# Designing a minibinder against a Micromonospora NUDIX protein

The target is a NUDIX domain-containing protein from an unclassified Micromonospora, possibly a single domain of it. None of these binders has been made or tested, and every structure and binding effect is predicted.

Target sequence: MTRVRAAAGVLLRDQTGRVLLVHPVYKDVWEVPGATVEPDESPADACTREIREELGLSIPAGALLCVDWVPASPPWDGGLMFVFDGGVLTADQIAAMRLCPDELDGFQFVEPGRLDEVLIPDWLGGSP

Starting design: MRLVDVEVTEVDRDGNYITVNLTFEDSNGNLYTVEVTIIFDPDDDSEPVVVPNRSHPRFFIIIVALLSGLHPDVIRDLRRLLR

Predicted starting complex, target first:
Amino acid sequence: MTRVRAAAGVLLRDQTGRVLLVHPVYKDVWEVPGATVEPDESPADACTREIREELGLSIPAGALLCVDWVPASPPWDGGLMFVFDGGVLTADQIAAMRLCPDELDGFQFVEPGRLDEVLIPDWLGGSP
Amino acid sequence: MRLVDVEVTEVDRDGNYITVNLTFEDSNGNLYTVEVTIIFDPDDDSEPVVVPNRSHPRFFIIIVALLSGLHPDVIRDLRRLLR
Repeated sequence: MTRVRAAAGVLLRDQTGRVLLVHPVYKDVWEVPGATVEPDESPADACTREIREELGLSIPAGALLCVDWVPASPPWDGGLMFVFDGGVLTADQIAAMRLCPDELDGFQFVEPGRLDEVLIPDWLGGSP
Repeated sequence: MRLVDVEVTEVDRDGNYITVNLTFEDSNGNLYTVEVTIIFDPDDDSEPVVVPNRSHPRFFIIIVALLSGLHPDVIRDLRRLLR
């Protein structure tokens, strides 16, 4: 019987349509907010939990937007990624956002057309 | 990155999905083509689920963000092929 990891991510936008990205303290990459799915929870519940734990916001996971296989890239050992719609953050929600300092050291809102510049800046050469 | 081409490669009315090649262009003019399967709900117009056929790490976020936010008419036009 094959066992695989599952992770849940969330697409959150500001009122101009820019996408929220976060920077984990443990790796030099930007990503959407997300978490590994824990035992006894669904990917949607993991998404809602992550928004609360890592961002300090109470937003339920919306529609499922994407399922993808993400191959192993240490420390990730491969698995399924579920991406949910988190909707549009109001200015009050953005102002109330509190990053978990043990997990995240930054955030930014990025225009959709520029996501590639932030998410995959150097696939072949590594970070500067 | 912007979406510059959509090529339909399969329409499966029984499974209610469409497979497409999406071509994106980055700011330097480089082109990236990814094959995705888009699965529609036969009973309502809710957002479809996008399933890339080959994974490119973090490209799925770009694909989803561009399709759901910037190209709802592409999704609408593809859905018509299932009728």

The 83-residue binder lays its fourth strand along a target strand. Its V50 forms backbone hydrogen bonds with target L65 and V67, flanked by packing from V49 and P52. On the binder's helix, I61 meets target V32 and L119, I62 meets target L115 and D116, and S68 hydrogen-bonds to target R13. Binder M1 holds target G113 and D116. Each variant below is compared with the parent sequence, the best design up to that point.

1. Together, V50->I, I62->K and V64->A greatly weaken predicted binding. No reliable pose emerges, so the new contacts are unknown. Lysine puts a charge where I62 lay against target L115 and D116, and alanine shortens a side chain that touched target L65 and C66. Either could be costly.

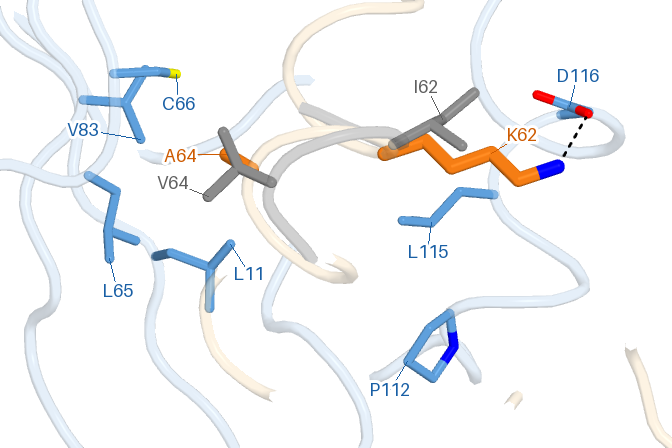
I62->K and V64->A near target L65, C66, L115 and D116, with old side chains gray, new ones orange and target residues blue. Throughout, dashed lines are the polar contacts of just the one model drawn; the text goes by what most predictions agree on, which may be fewer bonds.

2. Following V49->R, P57->A and G69->S, the target is expected to be bound far worse than by the parent sequence. Again the pose is uncertain. Of the replaced residues, only V49 made substantial contact, with target L64 and C66, and a charged arginine plausibly suits that nonpolar patch poorly.

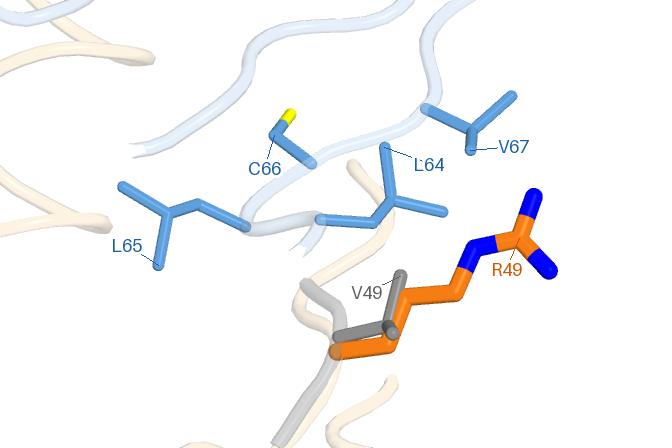
V49->R, laid onto the parent's pose, beside target L64 and C66.

3. Carrying A65->K and L66->E, the binder forms a weaker modelled interaction than the parent does. The lysine reaches target V19, P112 and L115 but brings its positive charge close to target R13. The glutamate gives up leucine's contact with target P112, and binder S68 loses its hydrogen bond. Charge seems ill suited to this stretch of helix.

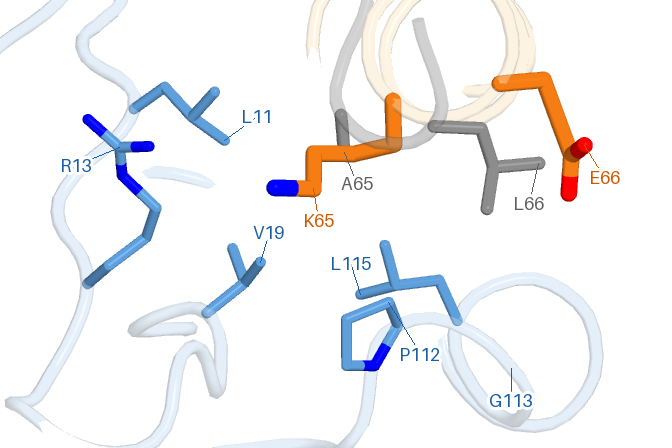
A65->K and L66->E with target R13, V19, P112 and L115.

4. With V49->I, F59->L and L66->R in place, the binder is predicted to underperform the parent by a wide margin. I49 keeps target L64 but loses C66, and L59 only grazes target W123. Arginine at 66, like glutamate, finds no lasting partner, and the S68 hydrogen bond again disappears. Position 66 may need a nonpolar side chain of leucine's kind.

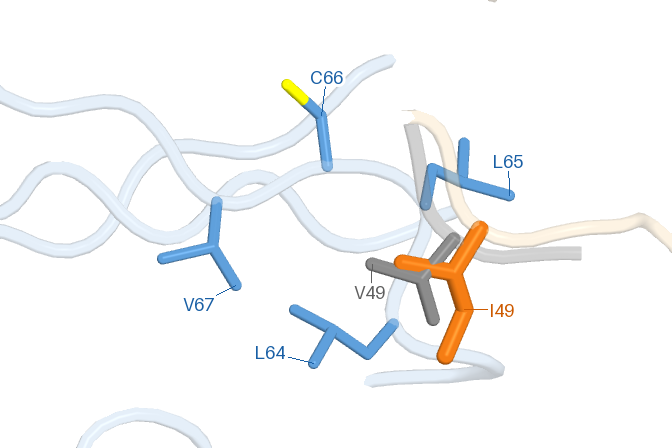
V49->I beside target L64 and C66.

5. The combined S55->T, F59->L and A65->G change seems to hurt predicted binding. Threonine loses the hydrogen bond that serine made to target D68, although L59 now rests against that aspartate. Glycine gives up alanine's light contacts and, being flexible, may also loosen the helix.

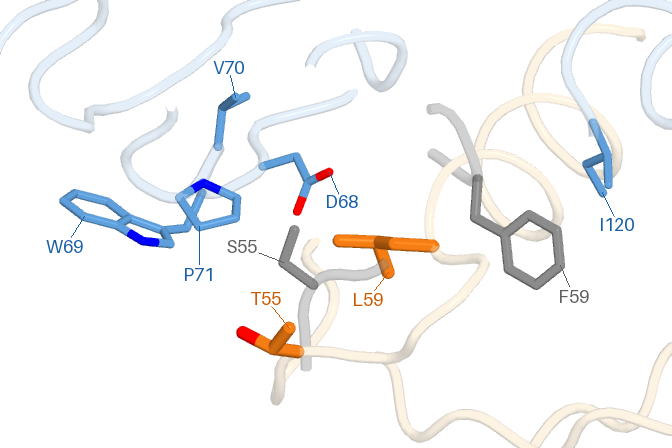
S55->T and F59->L near target D68 and I120.

6. In silico, D26->H and P57->F should sharply lower affinity. Both gain contacts: H26 packs against target D116 and W123 and hydrogen-bonds to the latter's backbone, while F57 meets target V70 and M81. However, binder V50 loses its backbone bond to target V67, and R58 and F60 lose some packing. The new contacts may come at the expense of strand pairing.

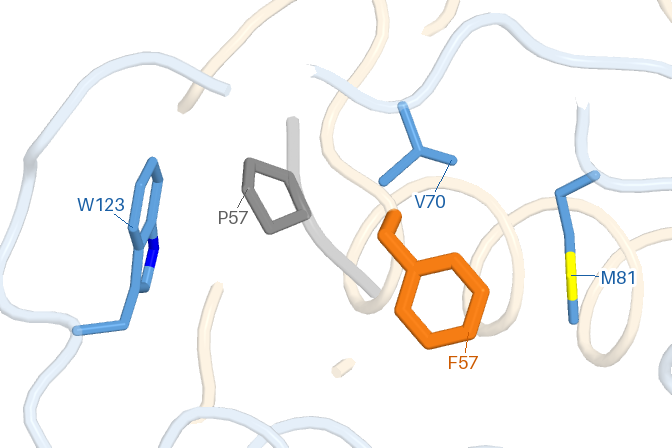
P57->F with target V70, M81 and W123.

7. The pair N28->G and S68->Y improves predicted binding. Serine's hydrogen bond to target R13 gives way to a tyrosine that packs on target L65 and hydrogen-bonds to its backbone, as a ring tipped with a hydroxyl can. Position 28 has no steady contact before or after, so tyrosine is the likelier cause, though it is not tested alone. This variant becomes the parent sequence.

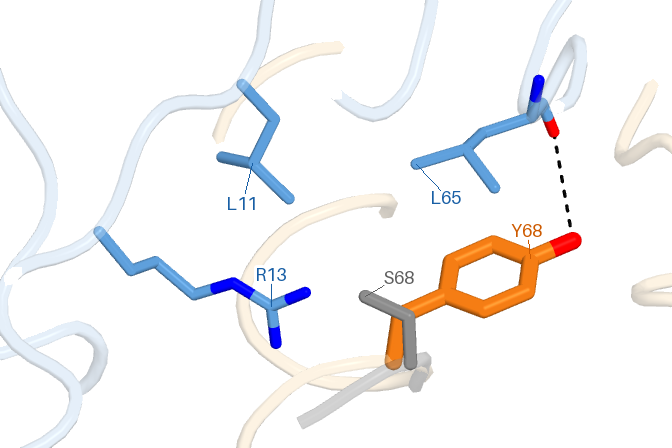
S68->Y with target L11, R13 and L65.

8. Following H56->M and G69->L, the target should be bound better than by the parent. Glycine scarcely reached target R13, whereas leucine lies against R13, L65 and D85, plausibly filling an empty space. M56 only brushes target D68. The pose also shifts: binder M1 gains a backbone bond to target P112, while F60 leaves target D68 and M81. Both substitutions are carried forward.

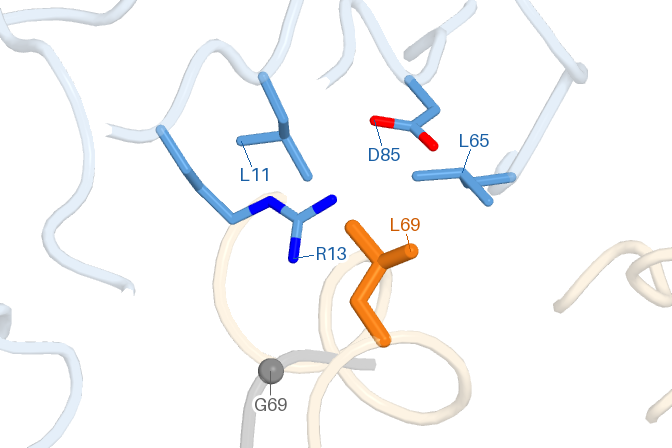
G69->L among target R13, L65 and D85.

9. Carrying V49->F, F59->Y and I62->L, the binder forms a much weaker computed interaction than the parent does. F49 spreads over target L64 through V67, and Y59 adds target D116 and I120. Yet L62 loses target L119, and binder M1 and S27 lose hydrogen bonds to target P112 and E117. The larger side chains may disturb the fit elsewhere.

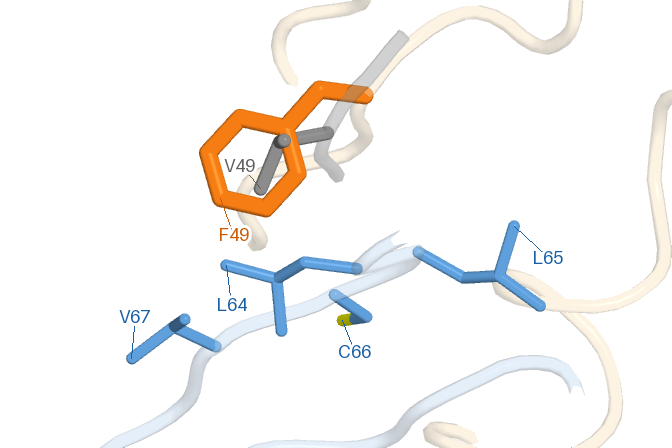
V49->F along target L64 through V67.

10. With N21->D and I61->V in place, the binder appears in the prediction to roughly match the parent, which is retained. Position 21 has no steady target contact either way. Valine keeps target D68 but loses isoleucine's contacts with C66, M81 and V83, suggesting that these add little.

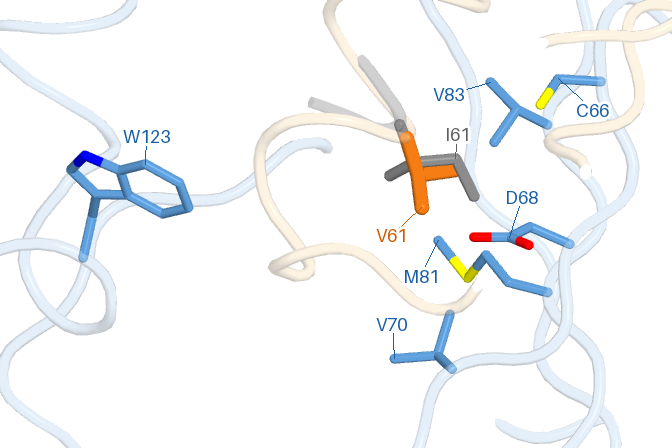
I61->V near target C66, D68, M81 and V83.

11. The V50->Q, R58->T and L69->N change seems to hurt modelled binding badly. Q50 preserves the strand pairing, but T58 nearly loses arginine's contact with target V70. N69 hydrogen-bonds to target R13 while surrendering L65 and D85. A polar bond may be a poor exchange for leucine's broader packing.

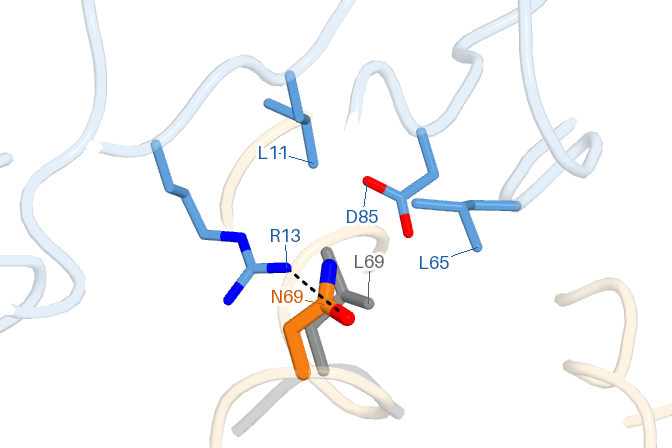
L69->N with target R13, L65 and D85.

12. In silico, V50->L and F59->L should lower affinity. L50 keeps its backbone bonds, and L59 adds target L115 and D116 to the L119 that phenylalanine touched. Binder R58 trades target V70 for a salt bridge to E31, while I61 loses some packing. These contacts do not clearly explain the decline.

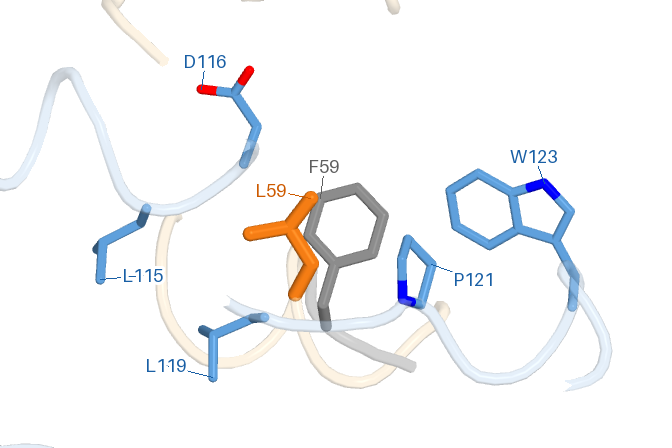
F59->L near target L115, D116 and L119.

13. Together, S27->T, E47->P and F59->L improve predicted binding. T27 retains serine's hydrogen bonds to target D116 and E117 and adds packing on D116. P47 loses contact with target L65 but removes a negative charge near target D85, probably easing repulsion. L59 nestles against target L115, D116, L119 and P121, and binder P57 gains target W123. Variant 12 shares F59->L, so the different outcome traces to positions 27, 47 or 50. This becomes the parent sequence.

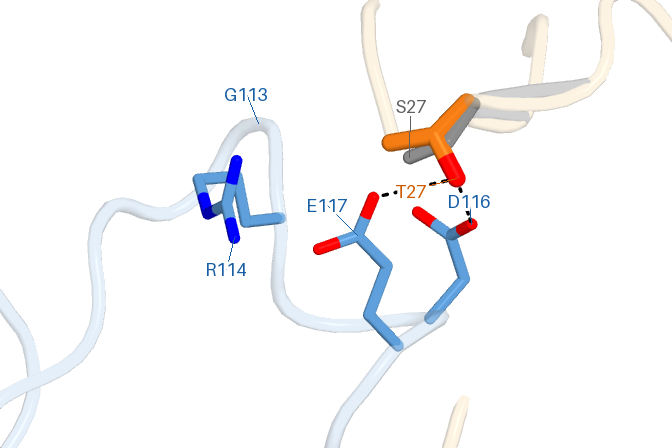
S27->T beside target D116 and E117.

14. Following S55->P and I61->V, the target is expected to be bound about as well as by the parent, which stays. Proline touches target W69 and P71 just as serine did, and valine keeps target D68. Binder M56 loses a backbone hydrogen bond and A65 gains target C66, with little net effect.

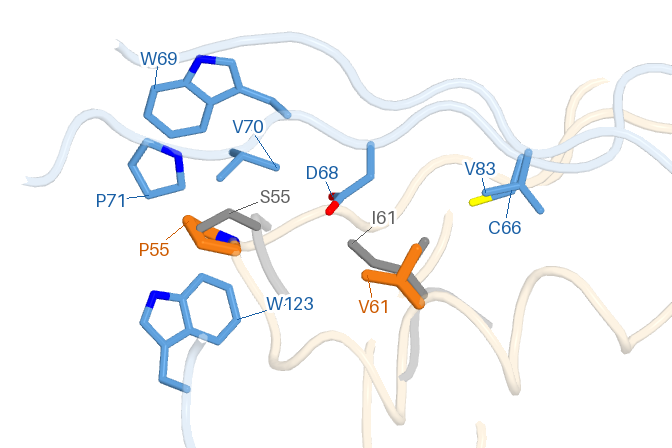
S55->P and I61->V near target D68, W69 and P71.

15. Carrying P57->A, R58->Y and I62->V, the binder forms a far weaker predicted interaction than the parent does. A57 moves from target W123 to P71, and Y58 exchanges the salt bridge with target E31 for packing on I120. V62 leaves the nonpolar cluster of target L11, V32 and L119 for L115 and D116. The whole pose shifts, so blame cannot be assigned to one site.

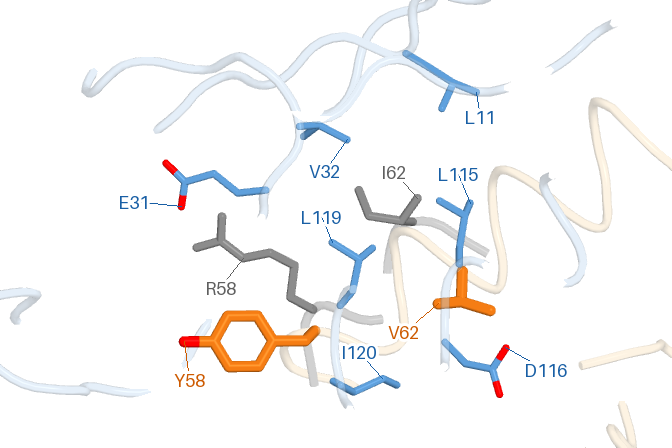
I62->V and R58->Y with target L11, E31, V32, L119 and I120.

16. With P52->V, P57->K and L69->Y in place, the modelled binder falls far short of the parent. V52 adds backbone bonds to target V67 and W69, but K57 loses target W123. Y69 hydrogen-bonds to target D85 and reaches L11 and V19 while leaving L65. The pose shifts, and binder D26 and T27 lose packing on target D116. The ring may be too bulky for leucine's place.

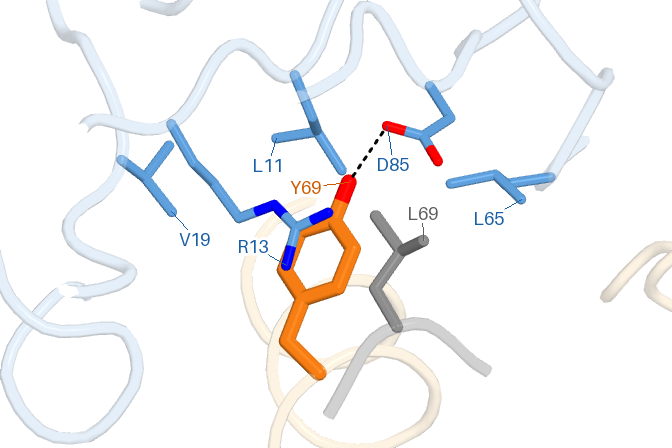
L69->Y among target L11, R13, V19, L65 and D85.

17. The M1->S, R58->K and L69->F change seems to hurt predicted binding severely. S1 gains a side-chain hydrogen bond to target D116 but loses packing there and the backbone bond to target P112. K58, although still positive, does not keep the salt bridge to target E31. F69, like tyrosine, leaves target L65 for L11 and V19, and the pose again shifts.

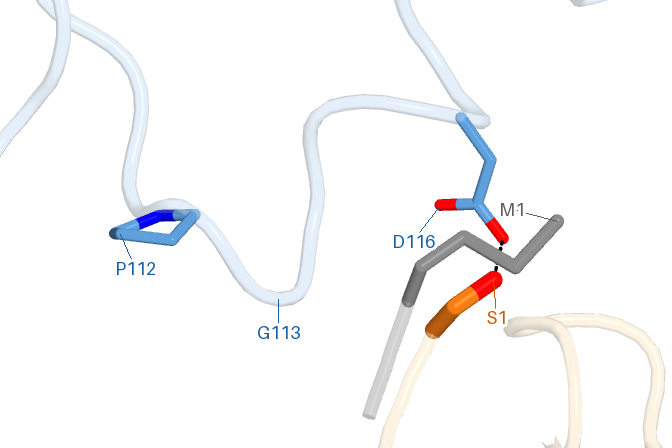
M1->S beside target P112, G113 and D116.

18. In silico, T27->H and I61->V should leave affinity about unchanged. Histidine still hydrogen-bonds to target D116 and E117, though it loses threonine's packing and backbone bond on D116. V61 again keeps target D68. Hydrogen bonding to the two acids may matter more than side-chain shape at 27. The parent is retained.

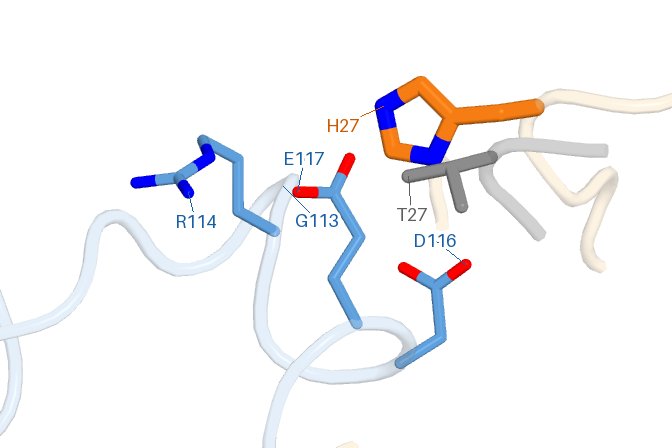
T27->H beside target D116 and E117.

The best design is variant 13, carrying S27->T, N28->G, E47->P, H56->M, F59->L, S68->Y, and G69->L. It is predicted to bind far better than the starting design, and its modelled interface is confident. Y68 has no steady target contact in this final pose, so its earlier role may not persist.

Final sequence: MRLVDVEVTEVDRDGNYITVNLTFEDTGGNLYTVEVTIIFDPDDDSPPVVVPNRSMPRLFIIIVALLYLLHPDVIRDLRRLLR

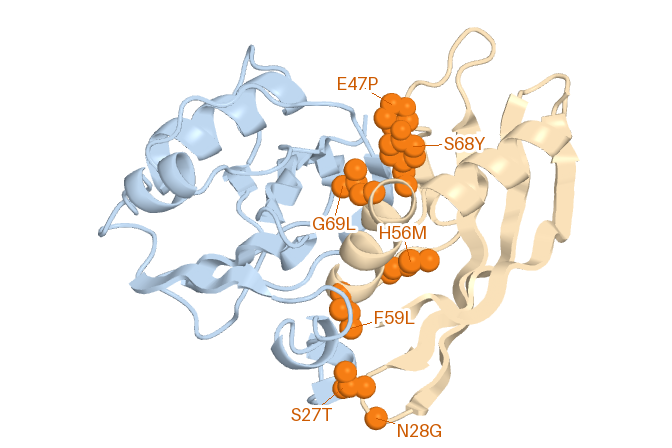
The final complex, with the target pale blue, the binder pale orange and side chains that differ from the start as orange spheres.

What does this target want? Because substitutions came in groups, the preferences at single positions are inferences. The predictions favor a binder strand paired through V50 with target L65 and V67, with valine kept at both 49 and 50. Beside it, they favor aliphatic side chains on the helix: L59 against target L115, L119 and P121, I62 against target L11, V32 and L119, L66 against target L11 and V19, and L69 against target R13, L65 and D85.

Around that core, the predictions favor binder M1 holding the target backbone at P112 and G113, a hydrogen-bonding side chain at 27 for target D116 and E117, P57 on target W123, and R58 near target E31. An uncharged residue at 47 avoids repulsion from target D85. Position 61 accepts isoleucine or valine, and 55 accepts serine or proline.

The predictions argue against charges at binder positions 49, 62, 65 and 66, against replacing L69 with asparagine or an aromatic ring, and against replacing P57 or R58. They also discourage adding bulk for contact alone, since local gains repeatedly come with losses elsewhere in the interface.